# Side-chain recognition between a minibinder and a SPOUT methyltransferase

Target, a SPOUT methyltransferase from Peptostreptococcaceae (possibly a single domain of it): MNITIYQKRINNELFKPLKTEYINRIKKYCNINIQNEIFSIQNKQYFIRISKKANTISSTDFADKISSILTSGYSNIVFLTGDIISSHDDFEISVTKLKTSYEMEIIMLLEQIYRAFKINNNEVYHK

Starting design, a 63-residue minibinder with three helices: MKKSEKKKLKKEAKKLAKKFEKRFLEALENDDYPEIDKILEIMEGLETFNDEESAIKFLKRFQ

This is the structural model for those sequences.
Amino acid sequence: MNITIYQKRINNELFKPLKTEYINRIKKYCNINIQNEIFSIQNKQYFIRISKKANTISSTDFADKISSILTSGYSNIVFLTGDIISSHDDFEISVTKLKTSYEMEIIMLLEQIYRAFKINNNEVYHK
Amino acid sequence: MKKSEKKKLKKEAKKLAKKFEKRFLEALENDDYPEIDKILEIMEGLETFNDEESAIKFLKRFQ
Repeated sequence: MNITIYQKRINNELFKPLKTEYINRIKKYCNINIQNEIFSIQNKQYFIRISKKANTISSTDFADKISSILTSGYSNIVFLTGDIISSHDDFEISVTKLKTSYEMEIIMLLEQIYRAFKINNNEVYHK
Repeated sequence: MKKSEKKKLKKEAKKLAKKFEKRFLEALENDDYPEIDKILEIMEGLETFNDEESAIKFLKRFQ
């Protein structure tokens, strides 16, 4: 399974080590990459929009959502952040209703994804 | 909620979010791993609230 995060270019280097750490943790479960632009569309992609206007999701519900996407035959989950335009959105969530910076939002998204994989693999999440 | 109360809540929310992020950036800059771990735990809590007022009330507990 592949996860792609489409994000705007970030210039704040203080977040980079933590971002890399979460990417490495998630790599234990799947292929993950970060892109700045949407390029060629792979077959059977599921698009999740990250926006402040959407509902938040519990860790268990998010883990269940990821599992259901996989059992429906999708090979790719694509997280759309910022103002990146796509042909459609299949699902929409907010990582928090608190008005955080974009960089913080990306860290929170990665943490949520990691926790969801931990739950689906029956592992205890320790921060 | 009255319009003036919504306006005050939005100002308070922005201030608290900015203060929380500053705390996080300082922990990252100083390689303060115990503080980073604490902040990540607070982030987990923030993900559970589906409205700004509830998120703010939660965040205030860790100020």

The site combined a hydrophobic surface, formed by target F15, L18, L98, M104, I107 and M108, with a polar edge around E111, Q112 and R115. The binder's first two helices covered most of it, helped by the following loop and the third helix. All structures and binding effects described here came from calculation rather than experiment.

Every substitution was made in the binder, on the best design so far, and judged against that design.

## Step 1

E21K+E44P+F49I gave a large predicted loss, so the starting design was kept. Binder E21 had hydrogen-bonded to target S101, binder E44 had formed salt bridges with target R115 and K127, and binder F49 had made a backbone hydrogen bond to target T56. The variant could not be placed reliably. Proline may have disrupted helix 2, although the other substitutions could also have contributed.

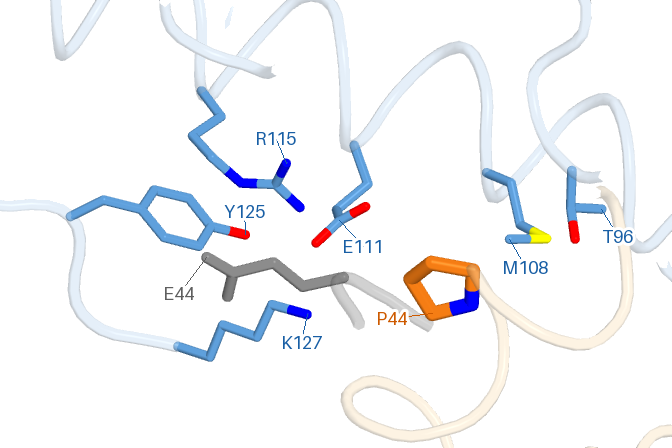
E44P near target E111, R115 and K127, with the variant laid onto the earlier pose, the old side chain in gray, the new one in orange and target residues in blue. These views use one predicted model apiece and draw its polar contacts as dashes; the text goes by what most predictions agree on, which may be fewer bonds.

## Step 2

E44R+D51L+L59D also produced a large predicted loss and was discarded. No dependable pose emerged. Arginine reversed the charge that had paired with target R115, while aspartate put a charge in helix 3 where binder L59 had rested against target L98, a potentially costly exchange. Binder D51 had only grazed target K97.

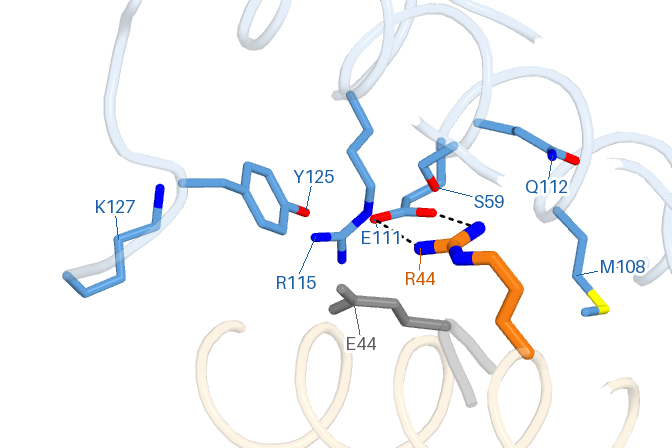
E44R with target E111, Q112, R115 and K127.

## Step 3

With L28M+E41R+F49Y, the predicted loss was large, and the starting design stayed. Binder L28 had lain against target F15, and binder E41 had been at the fringe of target K127. Methionine and tyrosine were fairly conservative replacements, whereas arginine reversed a charge near a lysine. With the pose unresolved, the contacts offered no explanation.

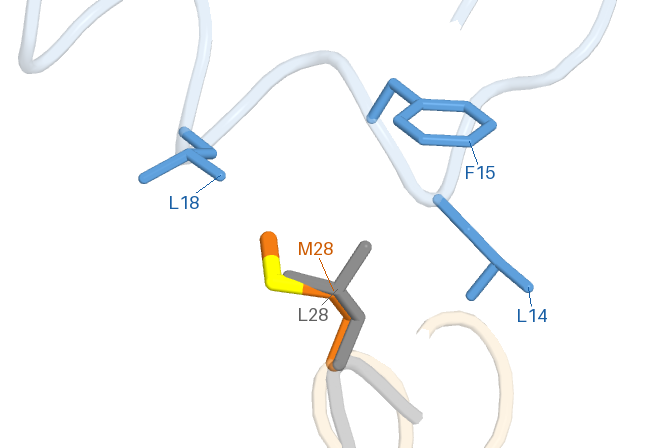
L28M near target L14, F15 and L18, with the variant laid onto the earlier pose.

## Step 4

A13L+E21N+E47N was set aside after a large predicted loss. The asparagines removed two acidic side chains: binder E21, which had bonded to target S101, and binder E47, which had paired with target R115. Leucine added bulk in helix 1 near target L98. Any of these might have mattered, and no reliable pose was available to distinguish them.

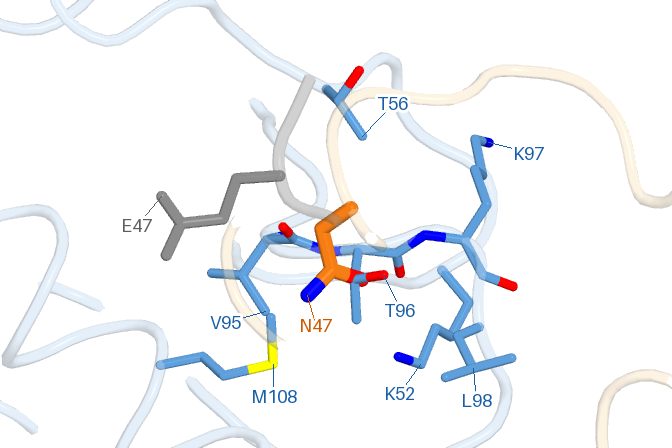
E47N near target T56, T96 and K97, with the variant laid onto the earlier pose.

## Step 5

A13T+L25Y+L28M led to a large predicted loss and was dropped. All three positions lay in helix 1, where binder L25 had met target L14 and F15, and binder L28 had also met F15. A bulky tyrosine may have fitted this patch poorly, but the variant's placement was too uncertain to tell.

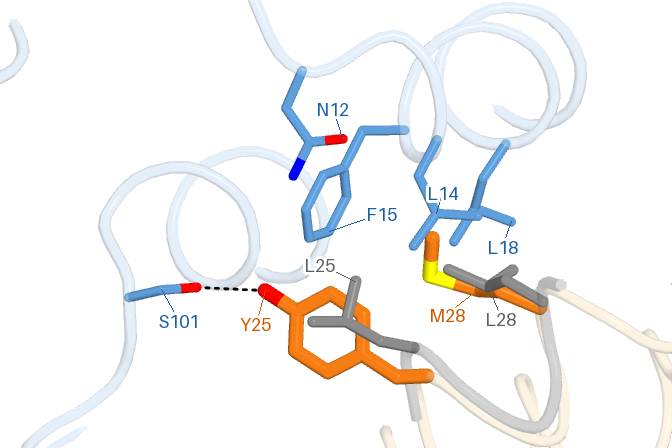
L25Y and L28M with target L14, F15 and L18.

## Step 6

F24Y+E41D+A55V brought a predicted loss and was not retained. Binder F24 had sat among target F15, L18 and M104. In the variant's different pose, Y24 lay against target M104 and M108, while binder D41 and V55 made no lasting contact. The added hydroxyl may have been unwelcome in the original nonpolar setting.

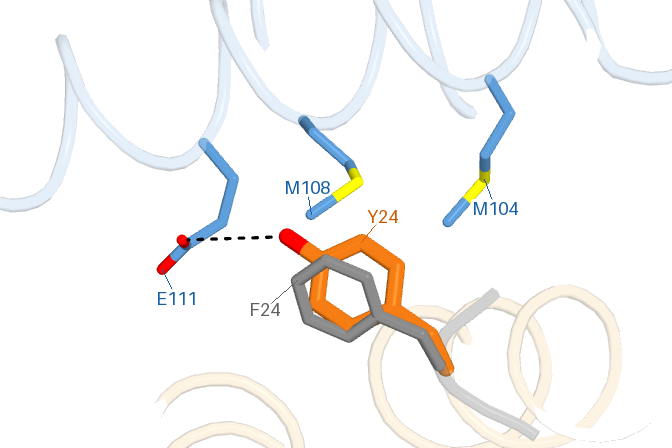
F24Y with target M104, M108 and E111, with the old binder laid onto the new pose.

## Step 7

F20D+E44Q+E52L incurred a large predicted loss, leaving the starting design in place. Binder F20 had covered target M104, and exchanging that ring for a carboxylate probably disfavored burial. Glutamine removed the charge behind the salt bridges of binder E44, while binder E52 had only skirted target K97 and K99. The complex had no trustworthy pose.

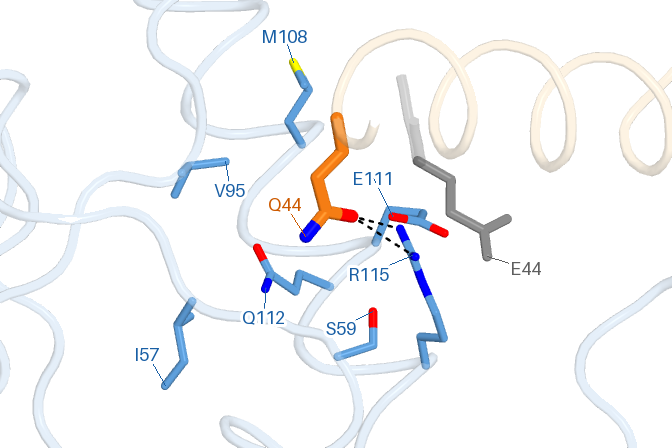
E44Q with target E111, Q112 and R115.

## Step 8

For L25M+E44L+I56W, the outcome was a large predicted loss, and the variant was discarded. The pose shifted. Binder L44 touched target M108, E111, Q112 and R115 but could form no salt bridges. Binder M25 kept target F15 and lost L14, and binder W56 found no stable partner. New nonpolar contacts elsewhere, including binder I36 with target L18, evidently did not compensate.

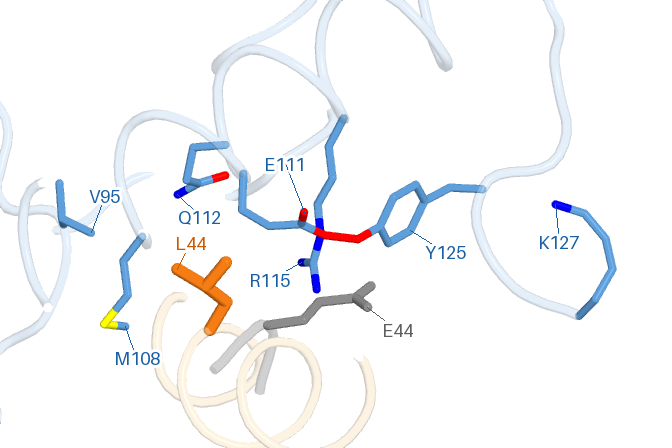
E44L with target M108, E111, Q112 and R115.

## Step 9

D37E+E47T+E52N resulted in a large predicted loss and was not carried forward. Binder D37 and E52 had been marginal to the interface, whereas binder E47, in the loop, had touched target Q112 and paired with R115. Threonine could not supply that salt bridge. This was a possible cause, although no reliable pose supported it.

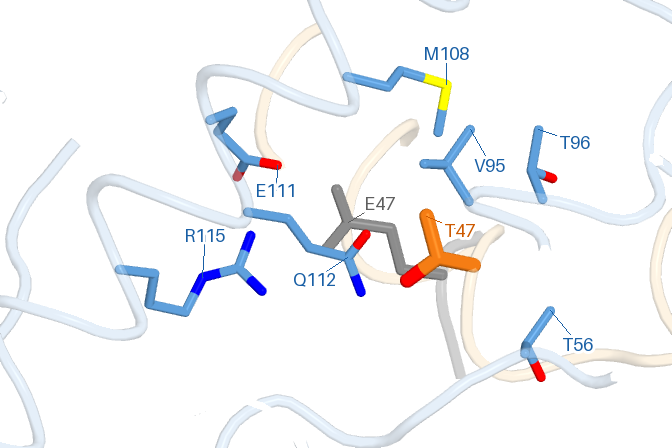
E47T near target Q112 and R115, with the variant laid onto the earlier pose.

## Step 10

K10L+L28K+E29Q gave a predicted loss, so the starting design remained. Leucine removed the like-charge approach of binder K10 to target K99, but neither binder L10 nor Q29 held a contact. The binder adopted another pose, in which K28 lay against target M108 and paired with E111, instead of meeting F15 as leucine had. An attractive new salt bridge thus came with a less favorable design overall.

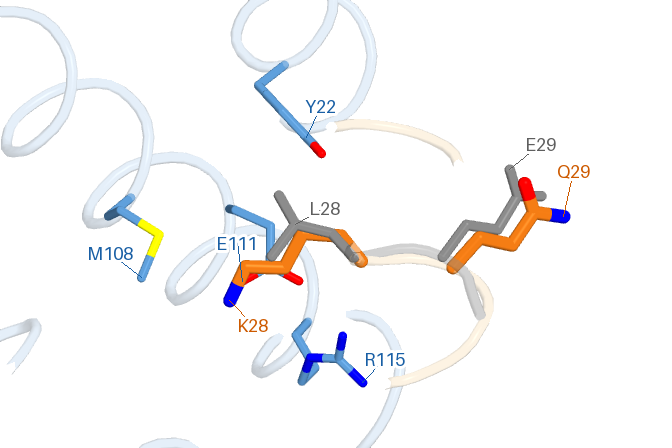
L28K and E29Q with target M108, E111 and R115, with the old binder laid onto the new pose.

## Step 11

K10Y+L28Y+M43H showed a large predicted loss and was abandoned. Binder M43, in helix 2, had nestled against target M104, I107 and M108, where a polar histidine may have been a poor match. The tyrosines placed large rings at positions that had faced target K99 and F15. The variant's pose remained undetermined.

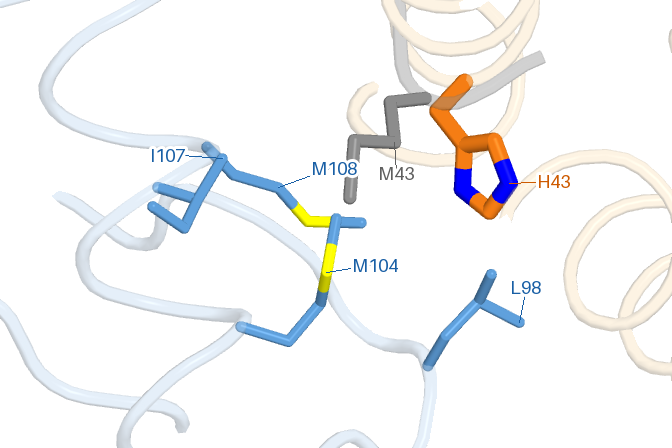
M43H with target L98, M104, I107 and M108.

## Step 12

A large predicted loss followed F49Y+D51G+L59I, which was also discarded. Binder F49 had bonded to target T56 through its backbone, and binder L59 had touched target L98. Tyrosine and isoleucine could in principle have preserved both interactions, while glycine may have loosened the loop. No credible pose was found, and the cause stayed unclear.

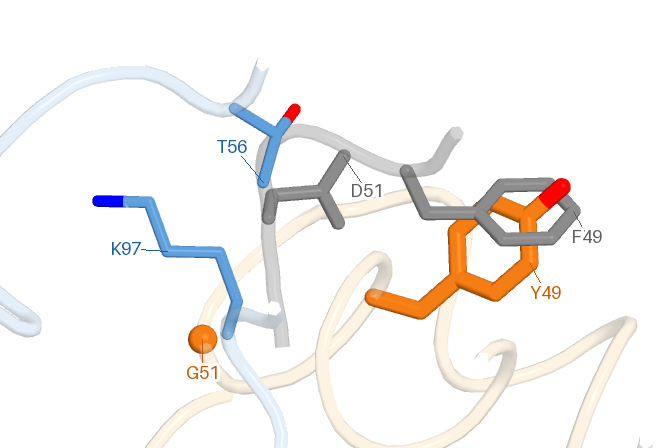
F49Y and D51G near target T56 and K97, with the variant laid onto the earlier pose.

## Step 13

F24I+M43L+E44K gave a predicted gain and became the best design so far. Binder I24 kept target F15 and M104 but gave up L18, which binder I36 now touched. Binder L43 only brushed target M104 and M108. Binder K44 lay against target R115 despite their like charges, having lost the glutamate's salt bridges.

Neither binder position 44 nor E47 now set a negative charge beside target E111. Binder D37 also gained a salt bridge with target R25, and binder A17 reached target T100. Relieved repulsion and redistributed packing may explain the gain, but no single substitution could be credited.

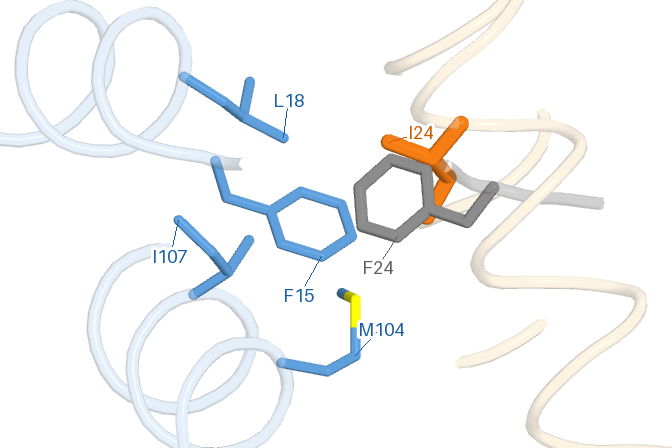
F24I with target F15, L18, M104 and I107.

## Step 14

E21D+L46P+E47P, made on this new background, produced a predicted loss and was dropped. The shorter binder D21 kept target F15 but lost the hydrogen bonds to S101. In the loop, binder P46 gave up target T96 and L98, and binder P47 lost hydrogen bonds to target T56 and S59 and a salt bridge with R115. Reduced reach and a constrained loop were both plausible causes.

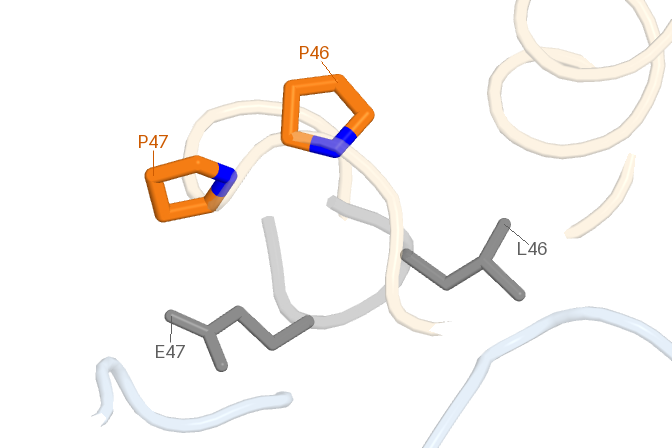
L46P and E47P, with the old binder laid onto the new pose and no target residue near enough to be drawn.

## Step 15

A17V+D37E+E52N yielded a predicted gain, and all three substitutions were carried forward. Binder A17 had touched target L98 and T100, and the larger valine met K99 and T100. Binder E37 preserved the salt bridge with target R25, while binder N52 lost the contact with target L98 and the hydrogen bond to the K99 backbone. Elsewhere, binder K10 settled against target K99, and binder L43 gained contact with target M104 and a backbone hydrogen bond to T96.

A closer fit along this target loop may have helped. D37E and E52N had also appeared in step 9, with a different companion and background, so their value may have depended on context.

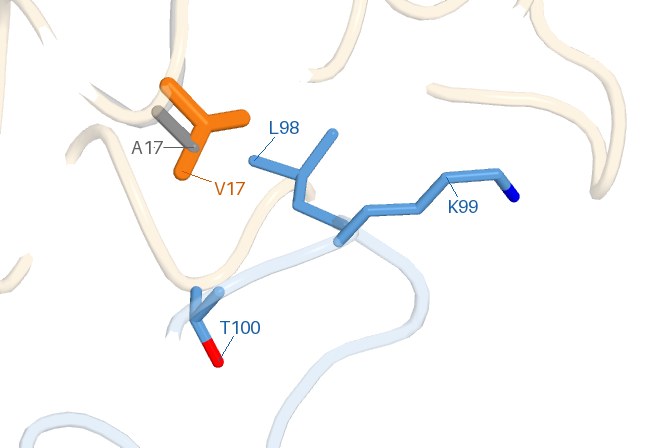
A17V with target L98, K99 and T100.

## Step 16

A13L+L25A+F58Y caused a large predicted loss and was not kept. Binder positions 13 and 58 had no persistent target contact before or after. Binder A25 still touched target L14 and F15, though with less nonpolar surface to offer. Binder K10 and V17 lost target K99, and binder E21 lost a hydrogen bond to target S101, suggesting that helix 1 sat less well.

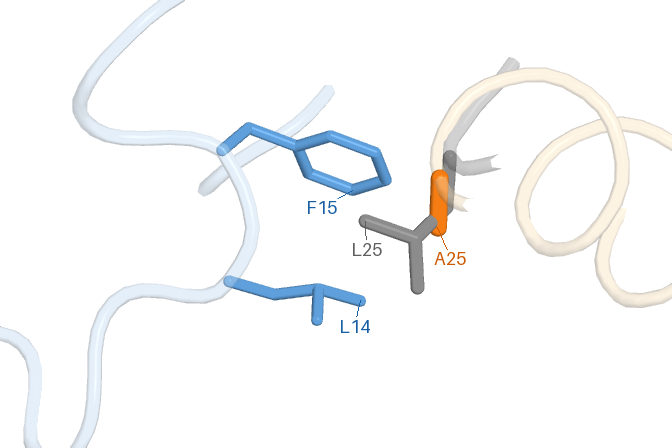
L25A with target L14 and F15.

## Step 17

D31N+E47D+A55K ended in a large predicted loss, so the step 15 design stood. Binder E47 no longer had a stable partner in that design, and D47 gained hydrogen bonds to target T96 and the K97 backbone. Binder N31 stayed clear of the target, and binder K55 only grazed target L98. However, binder L43 lost its backbone bond to target T96, and binder K10 and V17 lost target K99. The new bonds may have displaced more useful ones.

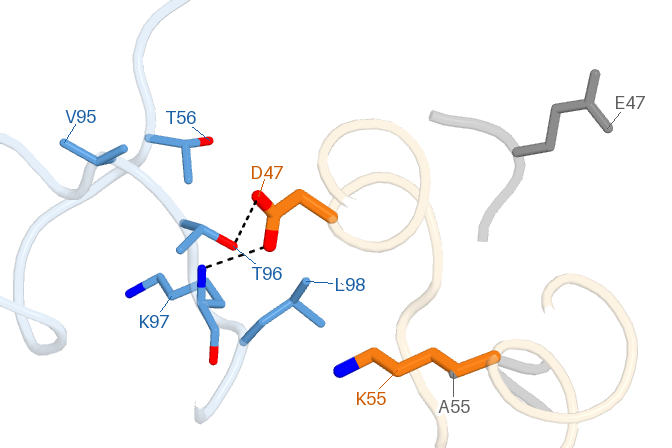
E47D and A55K with target T96, K97 and L98, with the old binder laid onto the new pose.

## The final design

The best design overall came from step 15 and carried A17V+F24I+D37E+M43L+E44K+E52N. It showed a large predicted gain over the start, with a confidently modelled interface.

Final sequence: MKKSEKKKLKKEAKKLVKKFEKRILEALENDDYPEIEKILEILKGLETFNDNESAIKFLKRFQ

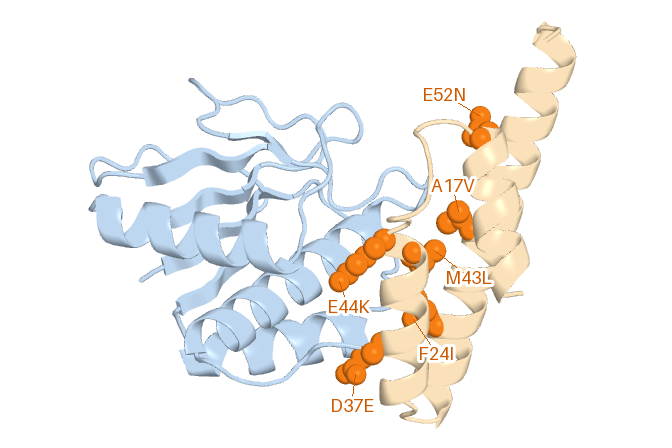
The whole final complex, with the target in pale blue, the binder in pale orange and the side chains that differ from the start as orange spheres.

## What the target wants from a binder

The predictions favored aliphatic side chains over the target's hydrophobic surface. Binder I24 and L25 covered target F15, binder L28 and I36 met target L18, binder L43 met target M104 and M108, and binder L59 met target L98. Along the target's K99 and T100, the favored design placed a compact valine at binder position 17, supported by K10 and K14 against K99.

The preferred polar contacts were a glutamate at binder position 21 for target S101, acids at binder positions 37 and 41 for target R25 and R115, and backbone bonds from binder positions 43 and 44 to target T96. Binder K44 paired with target E111 in the final model, although arginine there had belonged to a losing variant, so positive charge was no guarantee.

The predictions disfavored variants with charged or polar groups at binder positions 20, 24, 28, 43 and 59, prolines in helix 2 or the following loop, or replacements of binder E21 or L25. Because substitutions always came in groups, these preferences applied most securely to combinations, and an added hydrogen bond or salt bridge did not by itself ensure a predicted gain.